The target is Leucine-responsive regulatory protein from Actinomycetes.

Target sequence: MAAALDDVDHAIIELLRADGRMSIRAVAAQAHISRANAYARLDRLRGQGVIRGFTAVIDHEKYGKGLAAYVSVRIEQHSWERFRDYLRDIPEVDHAALVSGDVDLLLLVRVADAAALRTFVLERLQRIPEVRSTQTMFILDEPTLQGPR

Starting minibinder: SDELYARAKRIAEELKREGLDVVLYAVEFPEAGESFYFVFYERDGEYHVIVLNKNANGSSIKEYTLSKERFERLKKALQ

A model of the two together, with the target as the first chain:
Amino acid sequence: MAAALDDVDHAIIELLRADGRMSIRAVAAQAHISRANAYARLDRLRGQGVIRGFTAVIDHEKYGKGLAAYVSVRIEQHSWERFRDYLRDIPEVDHAALVSGDVDLLLLVRVADAAALRTFVLERLQRIPEVRSTQTMFILDEPTLQGPR
Amino acid sequence: SDELYARAKRIAEELKREGLDVVLYAVEFPEAGESFYFVFYERDGEYHVIVLNKNANGSSIKEYTLSKERFERLKKALQ
């Protein structure tokens, strides 16, 4: 069984969540540990998969994807695994979740505009044989609640 | 064409008669059985969107106040 995260591990994670490019020296200084200790902890956190990676945080409008929507999807029974694999090849889908309840999937879709959204829903999503129905919820506002995350 | 679009147009025209600058956008997904109508207007320094929506579960009309930035961005994306 992997060891539980201690207070220093949590501090390192929060520093890197706020600034994923923070240097090892800065991490060590702010967590009040040696650089060797910070490196060893970061290596362990990555090796254990607690930190899965680092990525850029995007301003979607400036990236050309100024329209966001949640799209709920009902799919055929027993088709989640095939559908999940297909989703990996759909760049418009920013996030996907299999959910409990009346619908099966909830997709976060990012596109340039309403025409692109119509094309995605009608010509990509609805054409998938396993898809029974879709429902679109336009995102009217998406506030940034904390710094880079 | 449908009843909800006619309703959106009447709302937009009433707001225009108040002297407001009003824009109406329609986004329809016929094969998915969904339609959306967005009426944007500014009144007394506030930025409003009325969203009329019809789907398999019925129809709804809701009004939201947005920041100026969100209002302008959403209008651009729905254009």

All structures and changes in binding described here are computed predictions, not measurements.

The first variant is F29V+E31H. Binder F29, on strand 1, sits against target L117, R118, V121, L122 and F138, while loop residue E31 only grazes target L122 and Q126. What the pair does to predicted binding is weaken it greatly. H31 rests on target L122, but V29 reaches only V121. Valine is probably too short for this hydrophobic patch, though the histidine may share the blame. The starting design remains the template, meaning the best design so far and the one that receives the next mutations.

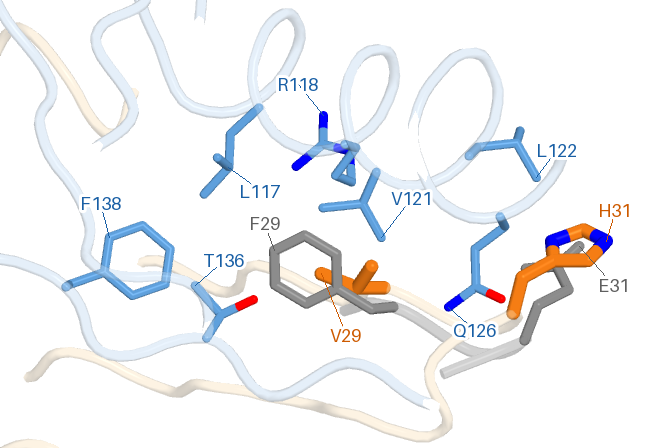
F29V+E31H near target L117, R118, V121, L122 and Q126, with old side chains gray, new ones orange and target residues blue. Each close-up shows one of several predicted models, with close polar atoms joined by dashes; the discussion ignores those that don't recur across predictions.

I11V shortens a helix 1 residue that has no lasting contact with the target. The model suggests that it leaves affinity about where it was. V11 makes no contact either, which likely explains the indifference, and the template keeps I11.

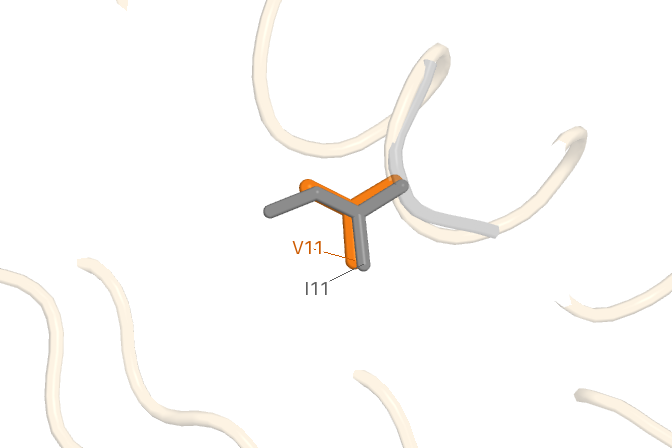
I11V, with no target residue near enough to show.

A32I enlarges a binder loop residue that just brushes target L122, Q126 and T134. Versus the template, the A32I variant is predicted to be the stronger binder. I32 settles against target L122 and Q126, although binder F29 loses touch with target F138. The larger, branched side chain presumably buries nonpolar surface that a lone methyl group can hardly reach. A32I joins the template.

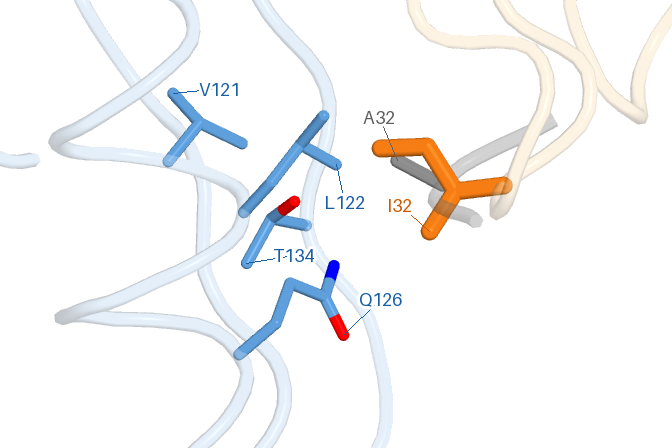
A32I beside target V121, L122, Q126 and T134.

R73Q+A77R changes helix 2. Binder R73 forms a salt bridge with target E61, and A77 touches target L67 and shares a backbone hydrogen bond with A114. Once the pair is introduced, the modelled interaction strengthens. Q73 still leans on target E61, while the salt bridge passes to R77, and binder K76 forms one too. R77 keeps the alanine's contacts, lies along target G64 and G66, and hydrogen bonds to the backbone of target E61 and A112. A long, positive hydrogen bond donor seems well suited to an acidic site lined with backbone carbonyls, but neither mutation is tested alone. Both are carried forward.

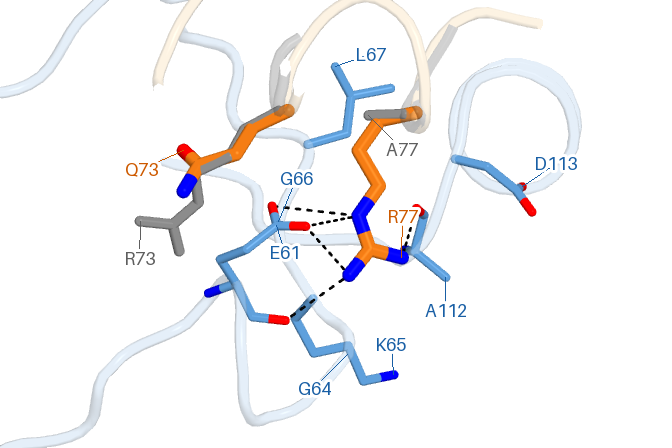
R73Q+A77R among target E61, G64, G66, L67 and A112.

I11V is now tried on the updated template, where I11 still has no steady target partner. What it does to computed binding is leave it essentially as is. The valine again stays out of the interface and is not adopted.

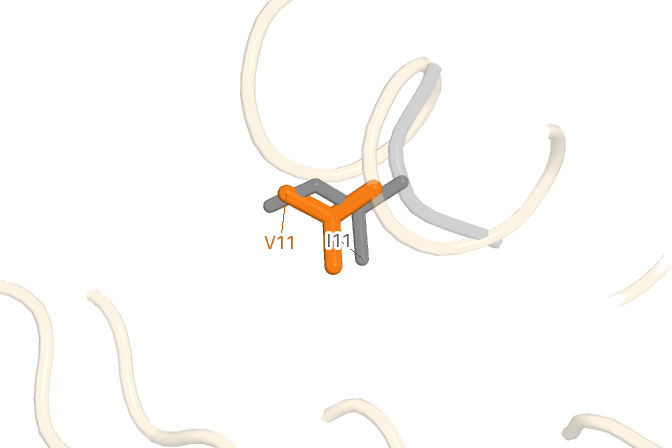
I11V on the binder, with no target residue within drawing range.

V23T+F29M alters strand 1, where V23 makes no regular target contact and F29 lies against target L117, R118, V121 and L122. The model suggests that affinity ends up roughly unchanged. T23 finds no partner, M29 keeps the old contacts except target L117, and binder V27 slips off target A114. Methionine, long and flexible, appears to cover enough of the patch to stand in for the ring. The template stays as it is.

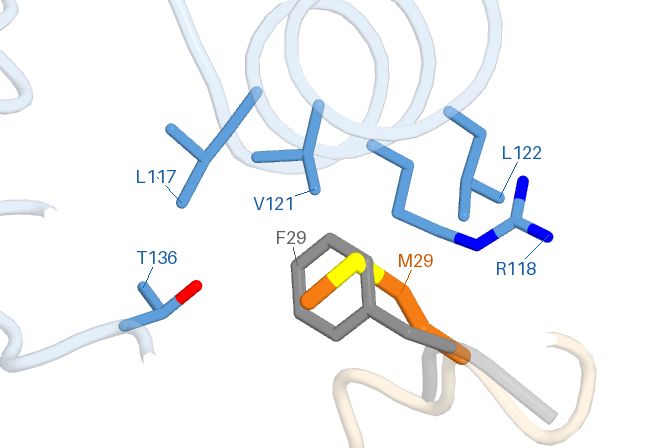
F29M facing target L117, R118, V121, L122 and T136.

E34K reverses a charge on strand 2. Binder E34 rests against target Q135 and T136 and hydrogen bonds to both the side chain and the backbone of T136. Versus the template, this variant is predicted to be much the weaker binder. K34 merely skims target T134, and binder F29 loses target L117. A carboxylate can accept hydrogen bonds from a hydroxyl and a backbone NH, whereas lysine's ammonium group can only donate, which is the likely cause. Because the mutation comes alone, it makes a clean case for keeping E34.

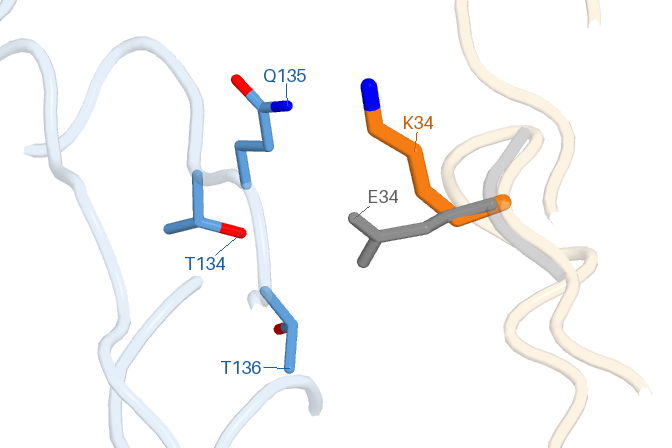
E34K next to target T134, Q135 and T136.

E28D+F38L+R70L spans strand 1, strand 2 and helix 2. E28 lightly touches target R118, F38 meets target F138, and R70 lies against target D141 while hydrogen bonding to the backbone of L140. Once these mutations are in, the predicted interaction weakens sharply. D28 makes a backbone hydrogen bond to target R118, but L38 loses contact and L70 keeps only D141. Binder K76 also loses its salt bridge, and R77 leaves target G64. Giving up both aromatic packing and the arginine's hydrogen bond could account for the drop, though their shares are unknown. The variant is set aside.

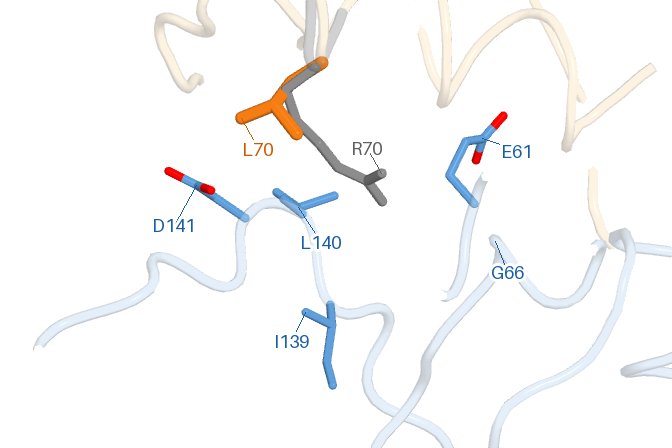
R70L with target E61, G66, I139, L140 and D141.

L15H+H48N changes helix 1 and strand 3 at positions that do not engage the target. What this does to expected binding is leave it much the same. Neither new side chain picks up a target contact, and neither is kept.

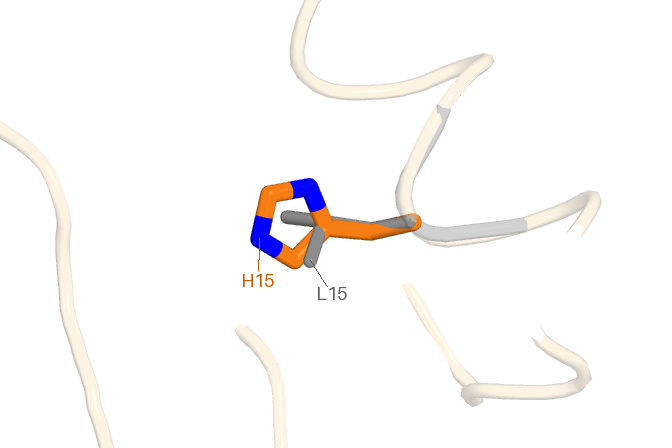
L15H, with no target residue close enough to appear.

L15H+V27I+I50V combines two positions without target contacts, L15 and strand 3 residue I50, with V27, which touches target A114 and F138 from strand 1. The model puts affinity at about its previous level. I27 has the same partners as valine, so its extra carbon seems to add little, and H15 and V50 stay out of contact. Binder N55 gains target Q135, while K76 loses its salt bridge and R77 loses target G64. The template is unchanged.

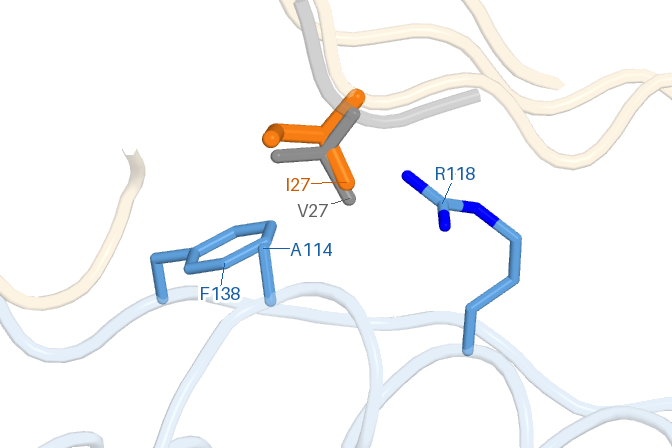
V27I against target A114, R118 and F138.

F29M+I50V+N53V again replaces the ring that lies on target L117, R118, V121 and L122, along with two strand 3 residues that have no stable target contact. Versus the template, this variant is computed to bind more strongly. M29 holds target R118, V121 and L122, binder V27 loses target A114, and V50 and V53 remain off the interface. The contacts do not explain the gain. N53V is the only mutation not already seen in a neutral variant, and valine generally favors strands, so it may steady the sheet, but it could also depend on its companions. All three enter the template.

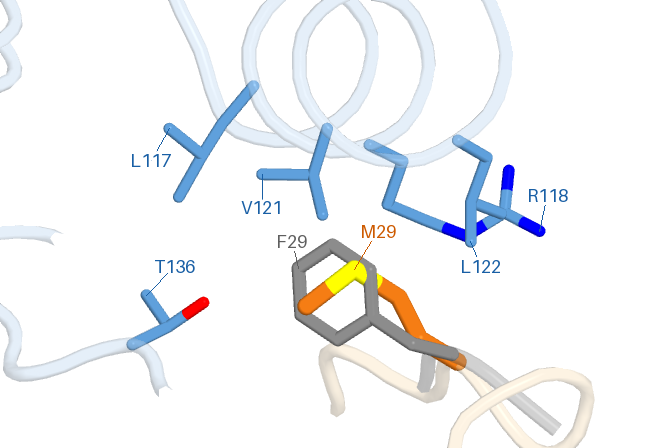
F29M alongside target L117, R118, V121, L122 and T136.

In E28N+Y64H+L74K, the original E28 has a backbone hydrogen bond to target R118, and both Y64 on strand 4 and L74 on helix 2 press against target L140. With these mutations introduced, the modelled interaction weakens. N28 keeps the backbone bond, H64 and K74 still touch target L140, and K74 adds hydrogen bonds to the backbone of target G66 and I139. However, binder V51 loses target L140, and R70 trades its bond to the L140 backbone for a salt bridge with target D141. The new polar contacts apparently fail to repay the disturbed packing around that leucine, and the variant is dropped.

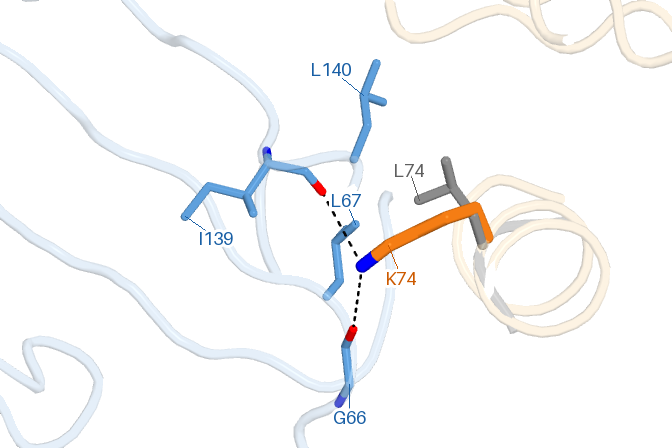
L74K near target G66, L67, I139 and L140.

R70T on its own replaces the arginine that lies along target L140 and D141 and hydrogen bonds to the L140 backbone. What R70T does to predicted binding is weaken it. T70 touches and hydrogen bonds to target D141 but no longer reaches L140. Binder R77 also loses target G66 and its bond to the E61 backbone. Threonine probably lacks the length to do the arginine's job, so R70 stays.

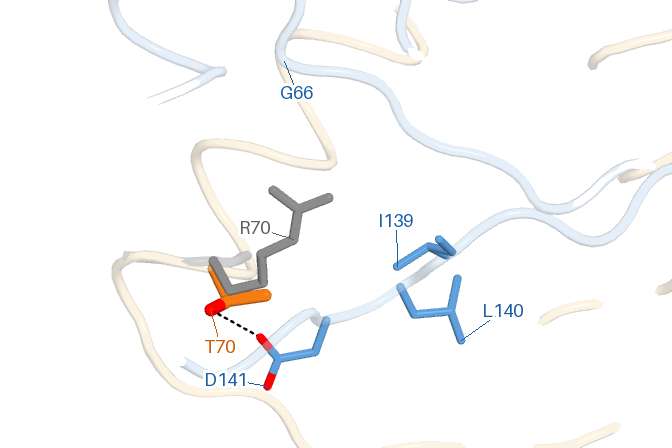
R70T beside target G66, I139, L140 and D141.

F36N+Y64W+R77K changes three interface residues. F36, on strand 2, covers target T136 and F138, Y64 meets target L140, and R77 has its network around target E61, G64, G66, L67, A112 and A114. The model suggests that the set leaves affinity lower than before. N36 keeps only target F138, W64 still touches target L140, and binder V27 regains target A114. K77 preserves the salt bridge but loses target G64 and the hydrogen bonds to the E61 and A112 backbone. Charge alone may not replace arginine's multiple donors, though either aromatic substitution could also be costly. None is adopted.

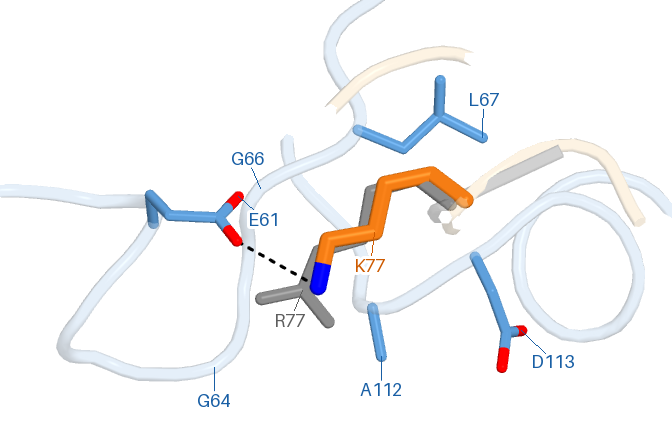
R77K among target E61, G64, G66, L67 and A112.

E31D+R70A+K76R alters the arginine on target L140 and D141, plus E31, now resting on target L122, and helix 2 residue K76, now only brushing target E61. Versus the template, this variant is predicted to be the weaker binder. R76 makes a salt bridge with target E61, but D31 hardly reaches L122 and A70 retains only D141. This fits a cost for losing the bond to the target L140 backbone, although the shorter D31 may contribute. None of the three is kept.

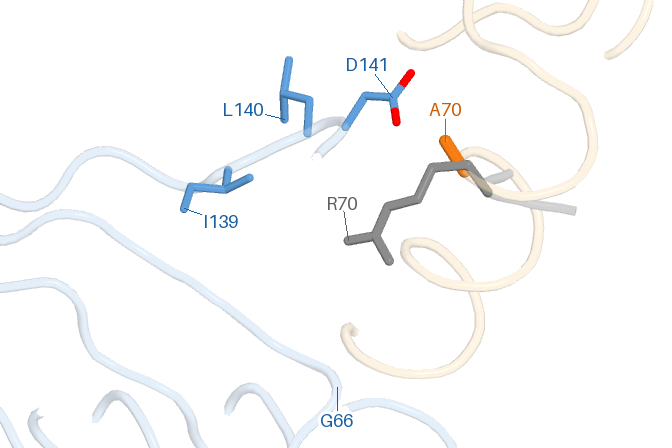
R70A near target G66, I139, L140 and D141.

In E28I+M29W+L78K, the original E28 has its backbone bond to target R118, M29 lies on target R118, V121 and L122, and helix 2 residue L78 touches target L67 and F138. Once these are introduced, the modelled interaction weakens greatly. W29 adds target L117 and T136 but gives up L122, I28 loses contact, and K78 keeps only target F138. Binder V27 also leaves target R118, and R77 loses its backbone bond to target A114. The bulky tryptophan may displace strand 1, while lysine puts a charge on a nonpolar surface. The template is retained.

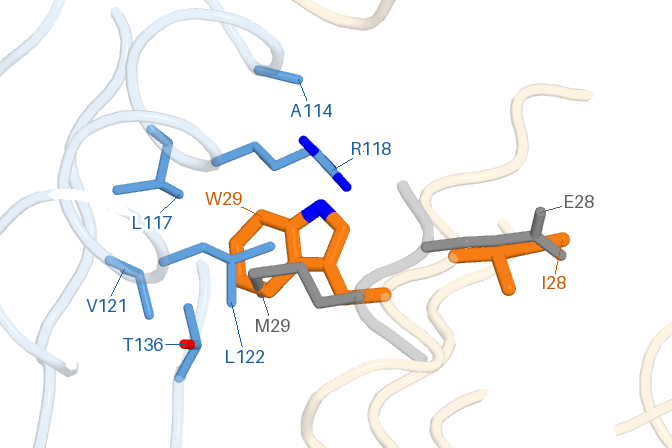
E28I+M29W with target A114, L117, R118, V121, L122 and T136.

E28I+M29W+N55G repeats the two strand 1 mutations and changes loop residue N55, which grazes target Q135. What this does to predicted binding is weaken it. W29 reaches target L117, R118, V121, L122 and T136, but I28 and G55 have no lasting partners, V27 again loses target R118, and L78 loses target L67. The smaller drop suggests that L78K added to the previous penalty, although N55G clouds the comparison. This variant is also discarded.

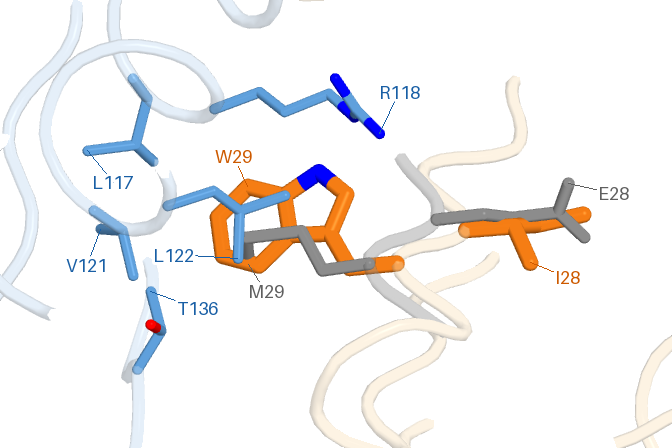
E28I+M29W facing target L117, R118, V121, L122 and T136.

The best design overall carries F29M+A32I+I50V+N53V+R73Q+A77R. It is predicted to bind far better than the starting minibinder, and its interface is modelled with confidence.

Final sequence: SDELYARAKRIAEELKREGLDVVLYAVEMPEIGESFYFVFYERDGEYHVVVLVKNANGSSIKEYTLSKERFEQLKKRLQ

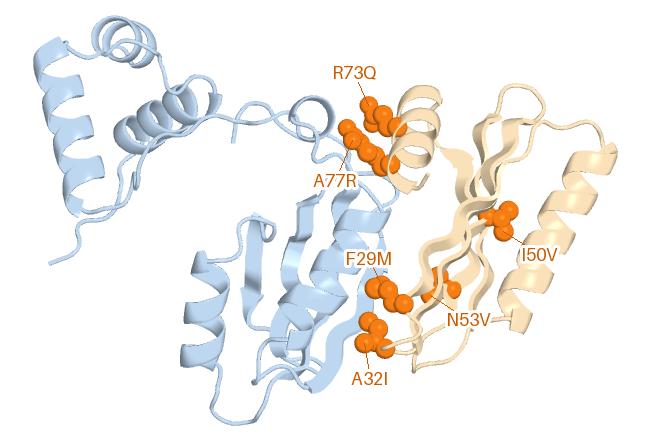
The final complex, with the target pale blue, the binder pale orange and the side chains that differ from the start as orange spheres.

Against this target, the predictions favor nonpolar coverage with a few well-placed polar anchors. The target helix bearing R118, V121 and L122 suits methionine or phenylalanine at binder position 29, and isoleucine rather than alanine at 32. Target F138 is covered by binder V27, F36, F38 and L78, and target L140 by binder V51, Y64 and L74, so these positions seem best kept hydrophobic or aromatic. The favored anchors are E34, accepting hydrogen bonds from target T136, R70, reaching the target L140 backbone, and R77, introduced together with Q73, engaging target E61 and nearby backbone.

The clearest things to avoid, each tested alone, are lysine at binder position 34 and a short side chain such as threonine at 70. The predictions also disfavor valine at 29, tryptophan at 29 paired with isoleucine at 28, and polar or charged replacements around target F138 and L140, though that evidence comes from combined mutations.